# Designing a minibinder for ribosomal protein bS6

The target is small ribosomal subunit protein bS6 from Erythrobacteraceae.

Target sequence: MALYEHVFLARQDLSQAQVDALAAAATEIVEANAGKVTKTETWGLKSLAYKIDRNRKAHFVMLNIEGPGSLVAELERQNRINEDIIRWLTIAVDEEEEGPSVMMRKNDRDRKRRSDREERN

Starting binder: ESIDEIIEKMIKELKELIDTEGDPENKRMAYFLYRAAIEYLKGKIPKDFDVDNLIFLFKIFISILR

Predicted structure:
Amino acid sequence: MALYEHVFLARQDLSQAQVDALAAAATEIVEANAGKVTKTETWGLKSLAYKIDRNRKAHFVMLNIEGPGSLVAELERQNRINEDIIRWLTIAVDEEEEGPSVMMRKNDRDRKRRSDREERN
Amino acid sequence: ESIDEIIEKMIKELKELIDTEGDPENKRMAYFLYRAAIEYLKGKIPKDFDVDNLIFLFKIFISILR
């Protein structure tokens, strides 16, 4: 079992309900493949720097996933054939939920290089 | 210019963005791409398609920031 972050981009002309359905379908795929979605974030419709398949915007969705590596292969296979999903990327992560300390820290408190999250000397 | 060299350049830019970017969503995306690029160089990228997506998303992300 391993932890993953999966980001996918959906066509700009989808409704929020359709984007939510894509996230739910991805969750069903994960669960059917012995996995679990531990967090879902819908980042909303964002402008793209250039067109992707005639889209100037895309809905960004991020899933935190726990499961076997074969789950990722199936999820990406389904994304490849889904005409509503235009791009995706999955990475393995070391720990769920805590995220990188850089992202979890408040910017106004970030005055020192790392103190506890990197390898100790 | 090889793909590995492109990824190495991406890592340098992403590391700086992680350290300097103030917007939490931008930091999260920068960190996501940074870890993906590191995993590619470690040889852990699962297939050719993923590296093309990695480079593509990086280019979009940088363009959004600028």

All structures and binding effects described here are predicted by computer, not measured in a laboratory.

## Design 1: N53E

Binder Asn53, in helix 3, hydrogen-bonds to the backbone of target Trp88. What does glutamate do here?

It is predicted to impair binding, and the model cannot place the binder reliably. Glutamate lacks asparagine's hydrogen-bond donor, which this site may need.

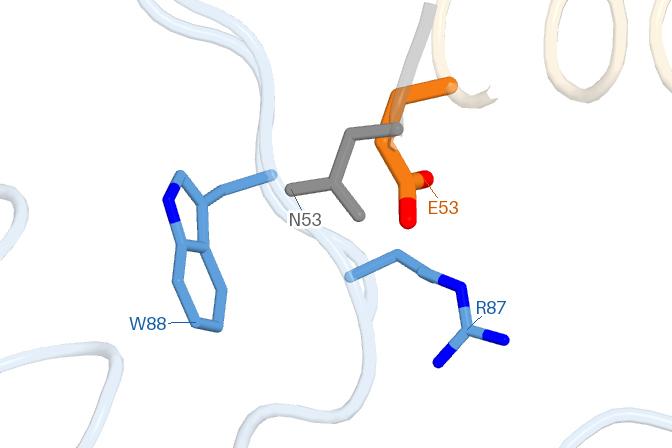
N53E near target Arg87 and Trp88, with the old side chain gray, the new one orange and target residues blue. Here and below, any dashes link polar atoms that lie close in one sampled model; only those that persist from model to model count as bonds in the text.

## Design 2: R35L + F49Y

Binder Arg35, in helix 2, touches target Val93 and forms a salt bridge with Asp94; binder Phe49, in a loop, has no steady partner. How do leucine and tyrosine fare?

Predicted affinity falls, and no dependable pose emerges. Losing the salt bridge could be responsible, but neither mutation is tested alone.

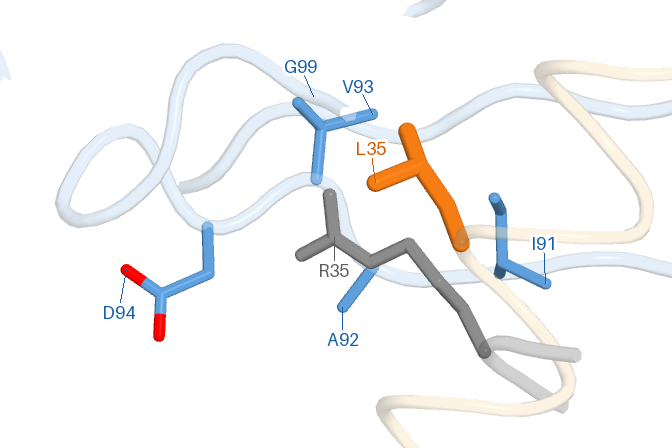
R35L near target Val93 and Asp94.

## Design 3: M29E

Binder Met29, in helix 2, rests against target Trp43 and Phe60. What happens with glutamate?

The design is less likely to bind, by the model, and its placement is uncertain. Burying a charge against these rings is probably costly. The starting binder remains the running best.

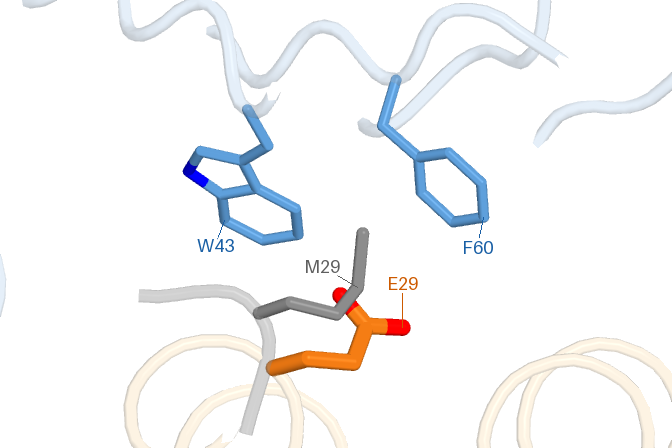
M29E beside target Trp43 and Phe60.

## Design 4: F49I

Binder Phe49 makes no lasting target contact. Does isoleucine change anything?

Predicted affinity rises, making this the running best. The binder shifts, yet Ile49 also lacks a steady partner, so its contacts do not explain the gain.

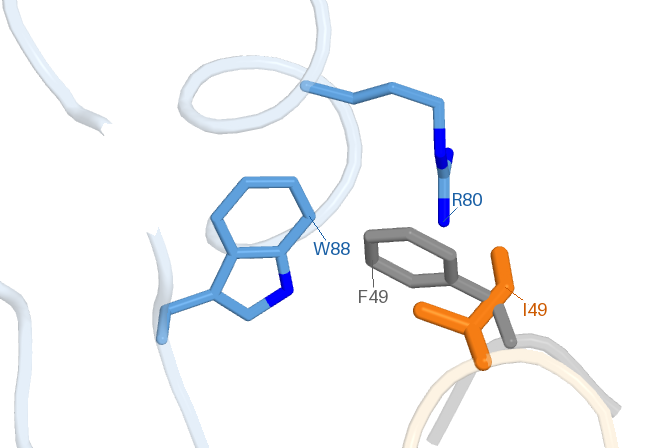
F49I with target Arg80 and Trp88.

## Design 5: I60T

Binder Ile60, in helix 3, lies against target Leu48 and Phe60. How does the smaller, polar threonine compare?

It is predicted to improve binding and is kept. Thr60 still touches target Leu48 and hydrogen-bonds to the backbone of Ala49. Binder Phe56 also reaches target Leu48, while binder Lys59 and Ser63 loosen from target Tyr50 and Ala49. Threonine's methyl and hydroxyl may suit this boundary between nonpolar surface and exposed backbone.

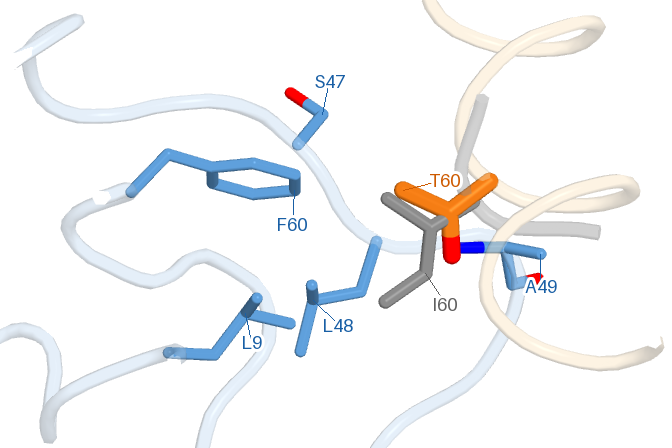
I60T among target Leu48, Ala49 and Phe60.

## Design 6: P46L + D48S + L65V

In the binder's loop, Pro46 grazes target Ala92 and Asp48 grazes target Glu76; binder Leu65, in helix 3, has no steady partner. What follows from replacing all three?

Binding becomes more likely, by the model, and all three carry forward. The pose moves, but no new residue makes a lasting contact. Removing a negative charge near target Glu76 might help, though the cause is unresolved.

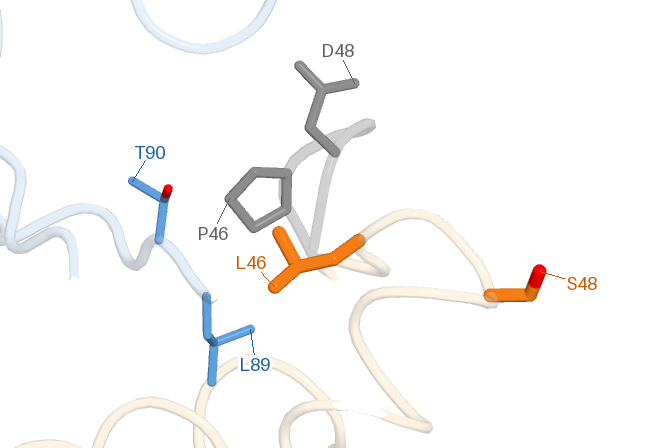
P46L + D48S near target Leu89 and Thr90, with the old binder overlaid on the new pose.

## Design 7: K59D

Binder Lys59, in helix 3, only brushes target Ala49. What does reversing its charge do?

Predicted affinity is about unchanged, and the running best stands. Asp59 makes the same faint contact, while a shift brings binder Tyr34 against target Pro100. Charge seems to matter little here.

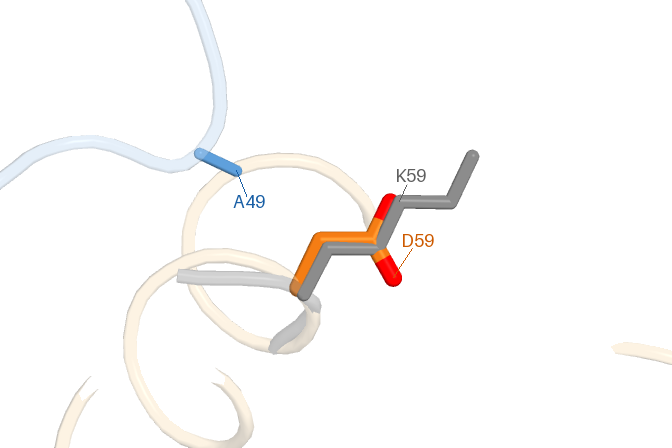
K59D near target Ala49, with the binders overlaid.

## Design 8: N26Y + N53E

Binder Asn26, in helix 2, has no steady partner; binder Asn53 now hydrogen-bonds to target Arg87 and the Trp88 backbone. How do tyrosine and glutamate fare?

The pair is predicted to impair binding. Tyr26 skims target Lys46, and Glu53 trades the hydrogen bonds for packing and a salt bridge with target Arg87. As the binder moves, its Arg28 and Phe32 release target Asn64 and Met62. The salt bridge may not repay these losses, though either mutation could be responsible.

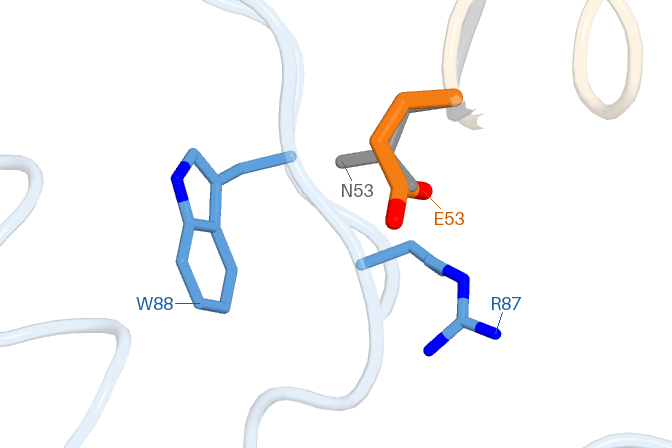
N53E beside target Arg87 and Trp88, with the binders overlaid.

## Design 9: N53E + S63A

Binder Asn53 holds target Arg87 and Trp88, while binder Ser63, in helix 3, lightly touches target Ser47, Leu48 and Ala49. What if these change together?

Predicted affinity drops. Glu53 pairs with target Arg87, binder Ala63 has no steady contact, and the same Asn64 and Met62 contacts disappear. Every design with Glu53 fares worse, suggesting that asparagine's bond to the target backbone matters.

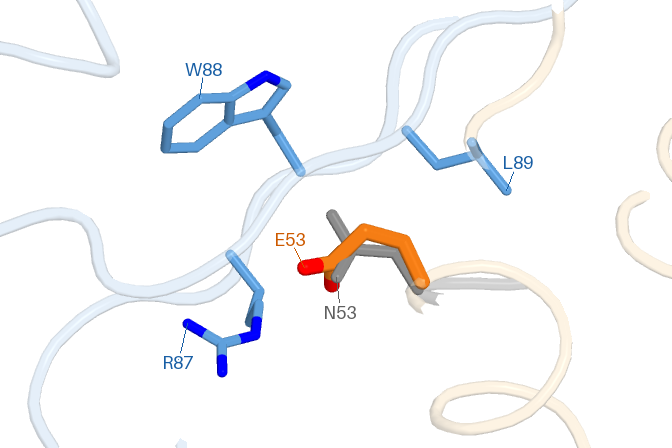
N53E near target Arg87, Trp88 and Leu89, with the binders overlaid.

## Design 10: F32W

Binder Phe32, in helix 2, sits on target strand residues Glu5, Val7, Met62, Leu89 and Ile91. What does a larger ring do?

It makes binding less likely, by the model. Trp32 hydrogen-bonds to target Glu5 and reaches Trp43 but leaves Met62, while binder Arg28 loses both Trp43 and Met62. The added bulk probably disturbs neighboring packing.

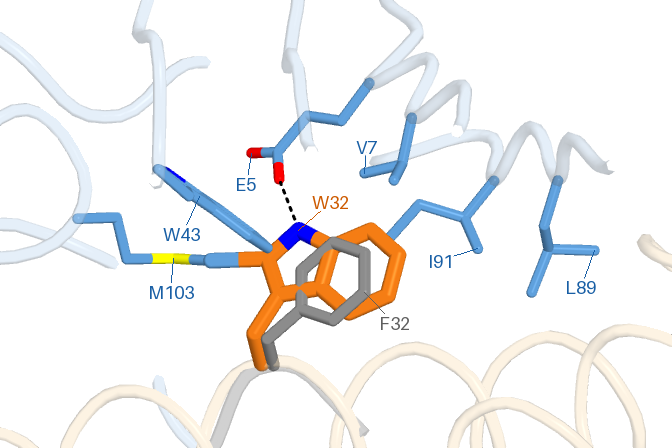
F32W among target Glu5, Val7, Trp43, Leu89 and Ile91, with the binders overlaid.

## Design 11: M29Q + A36K + F56W

Binder Met29 contacts target Trp43 and Phe60; binder Ala36, in helix 2, grazes target Leu89 and Ile91; binder Phe56, in helix 3, meets target Leu48, Tyr50, Ile52 and Arg87. How does the triple mutation fare?

Predicted affinity falls sharply, with no reliable pose. Added polarity, charge and bulk could each upset these largely nonpolar contacts, but their effects cannot be separated.

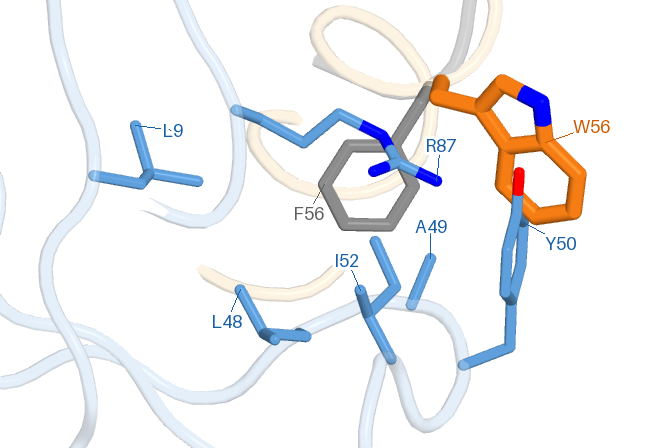
F56W near target Leu48, Tyr50, Ile52 and Arg87, with the variant overlaid on the earlier pose.

## Design 12: R35K + E39N

In the binder's helix 2, Arg35 leans on target Val93 and Glu39 has no steady partner. What do lysine and asparagine bring?

They are predicted to improve binding and join the running best. Lys35 forms a salt bridge with target Glu5, and Asn39 hydrogen-bonds to the backbone of target Ala92. Together these may outweigh binder Arg28 losing target Trp43, Met62 and Asn64 as the pose moves.

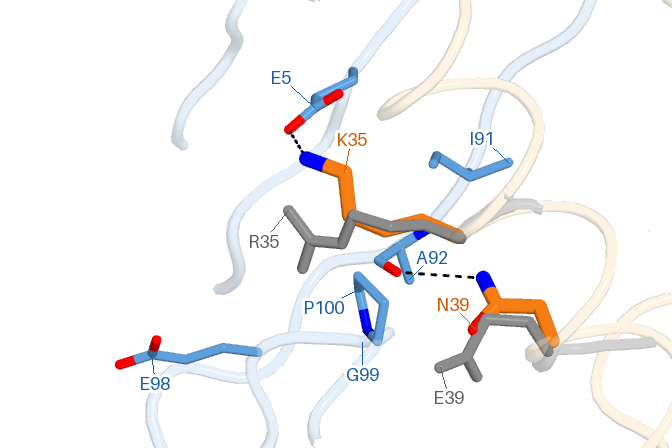
R35K + E39N near target Glu5 and Ala92, with the binders overlaid.

## Design 13: E25R

Binder Glu25, in helix 2, touches target Trp43 and forms a salt bridge with Lys46. How does arginine compare?

Predicted affinity falls. Arg25 keeps the Trp43 contact but loses the bridge, although the shifted binder regains target Asn64 and Met62. A positive charge is probably unwelcome beside target Lys46.

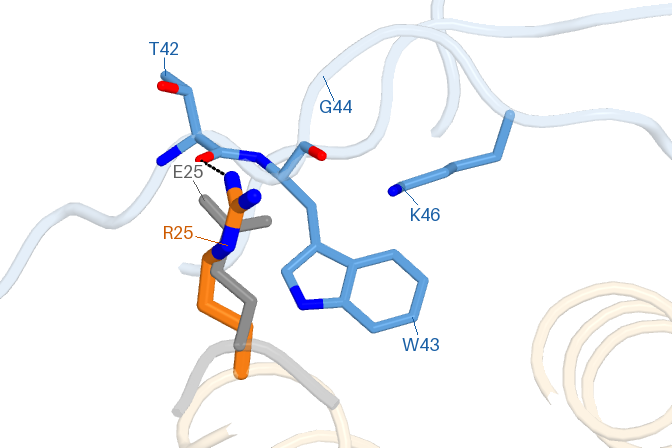
E25R beside target Trp43 and Lys46.

## Design 14: G22D

Binder Gly22 lies in a loop without steady target contact. Does aspartate make a difference?

It is predicted to impair binding. Asp22 finds no partner, while a shift returns binder Arg28 to target Trp43. These contacts leave the result unexplained; the loop may need glycine's flexibility.

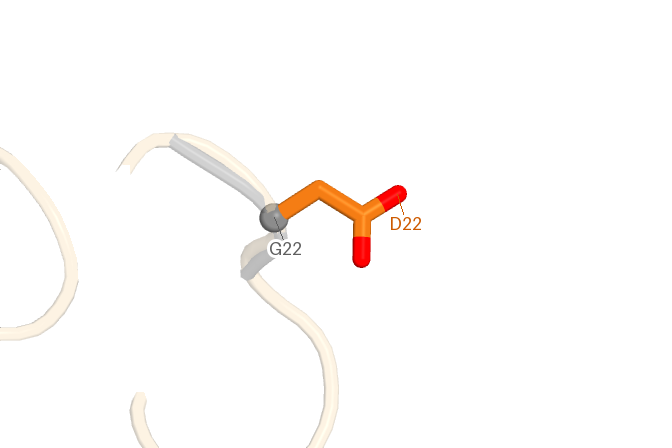
G22D with the binders overlaid and no target residue close enough to draw.

## Design 15: M10H + I49F

Neither binder Met10, in helix 1, nor binder Ile49 steadily touches the target. What comes of introducing histidine and restoring phenylalanine?

Predicted affinity rises, and both are kept. His10 has no steady partner, but Phe49 now meets target Leu89. In the shifted pose, binder Asn26 hydrogen-bonds to target Lys46, and binder Arg28 and Tyr31 reach target Trp43 and Met103. Since removing Phe49 helps in design 4, its value may depend on its surroundings, or His10 may contribute.

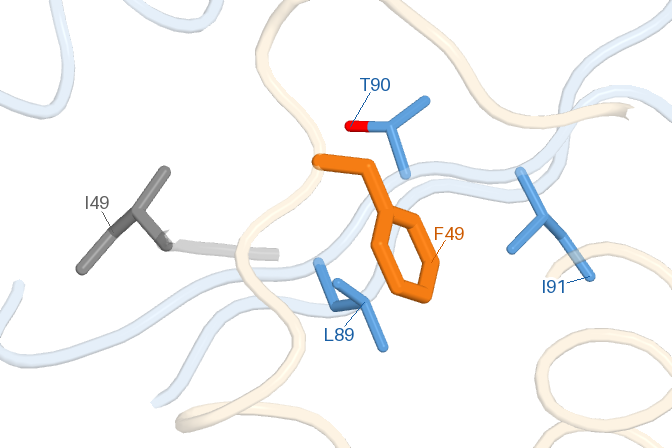
I49F near target Leu89, Thr90 and Ile91, with the binders overlaid.

## Design 16: N26Y

Binder Asn26 now hydrogen-bonds to target Lys46. What does tyrosine do on its own?

The design is far less likely to bind, by the model. Tyr26 only grazes Lys46, and binder Met29, Tyr31 and Tyr34 lose target Lys46, Met103 and Val102, respectively. The bulky ring probably both breaks the hydrogen bond and displaces helix 2.

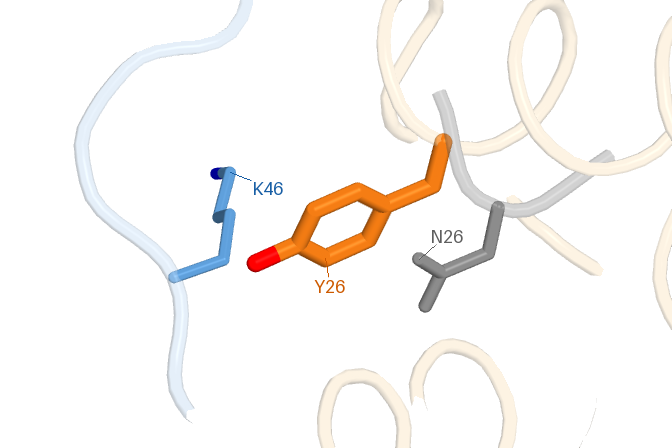
N26Y beside target Lys46.

## What this target wants

Design 15 is the overall best, with predicted binding far better than the start. It carries M10H + R35K + E39N + P46L + D48S + I60T + L65V.

Final binder: ESIDEIIEKHIKELKELIDTEGDPENKRMAYFLYKAAINYLKGKILKSFDVDNLIFLFKTFISIVR

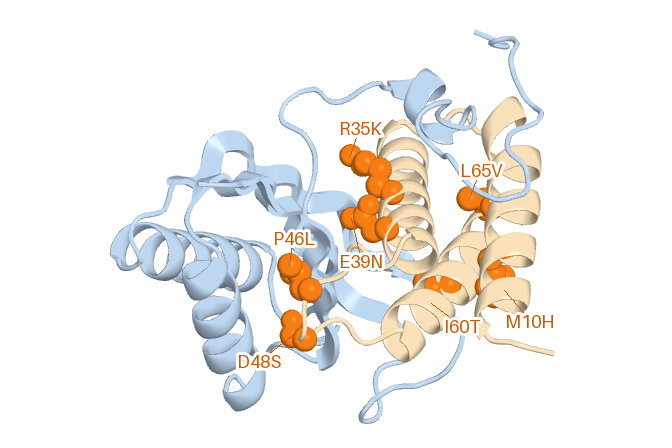
The final complex, with the target pale blue, the binder pale orange and side chains that differ from the start as orange spheres.

The predictions favor a nonpolar center: binder Met29 on target Trp43 and Phe60, binder Phe32 on target Val7, Leu89 and Ile91, and binder Phe49, Leu54 and Leu57 around target Leu89. On the flanks, binder Phe56 covers target Leu48, Tyr50 and Ile52, while binder Tyr31 and Tyr34 meet target Met103.

Around this center, they favor compact polar side chains. Binder Asn39, Asn53 and Thr60 bond to the target backbone at Ala92, Trp88 and Ala49, and binder Asn26 and Ser48 bond to target Lys46 and Glu76. Positive binder residues Arg28 and Lys35 complement target Glu41 and Glu5.

In the binder, the predictions argue against glutamate at 29 or 53, tyrosine at 26, tryptophan at 32, arginine at 25 and aspartate in place of Gly22.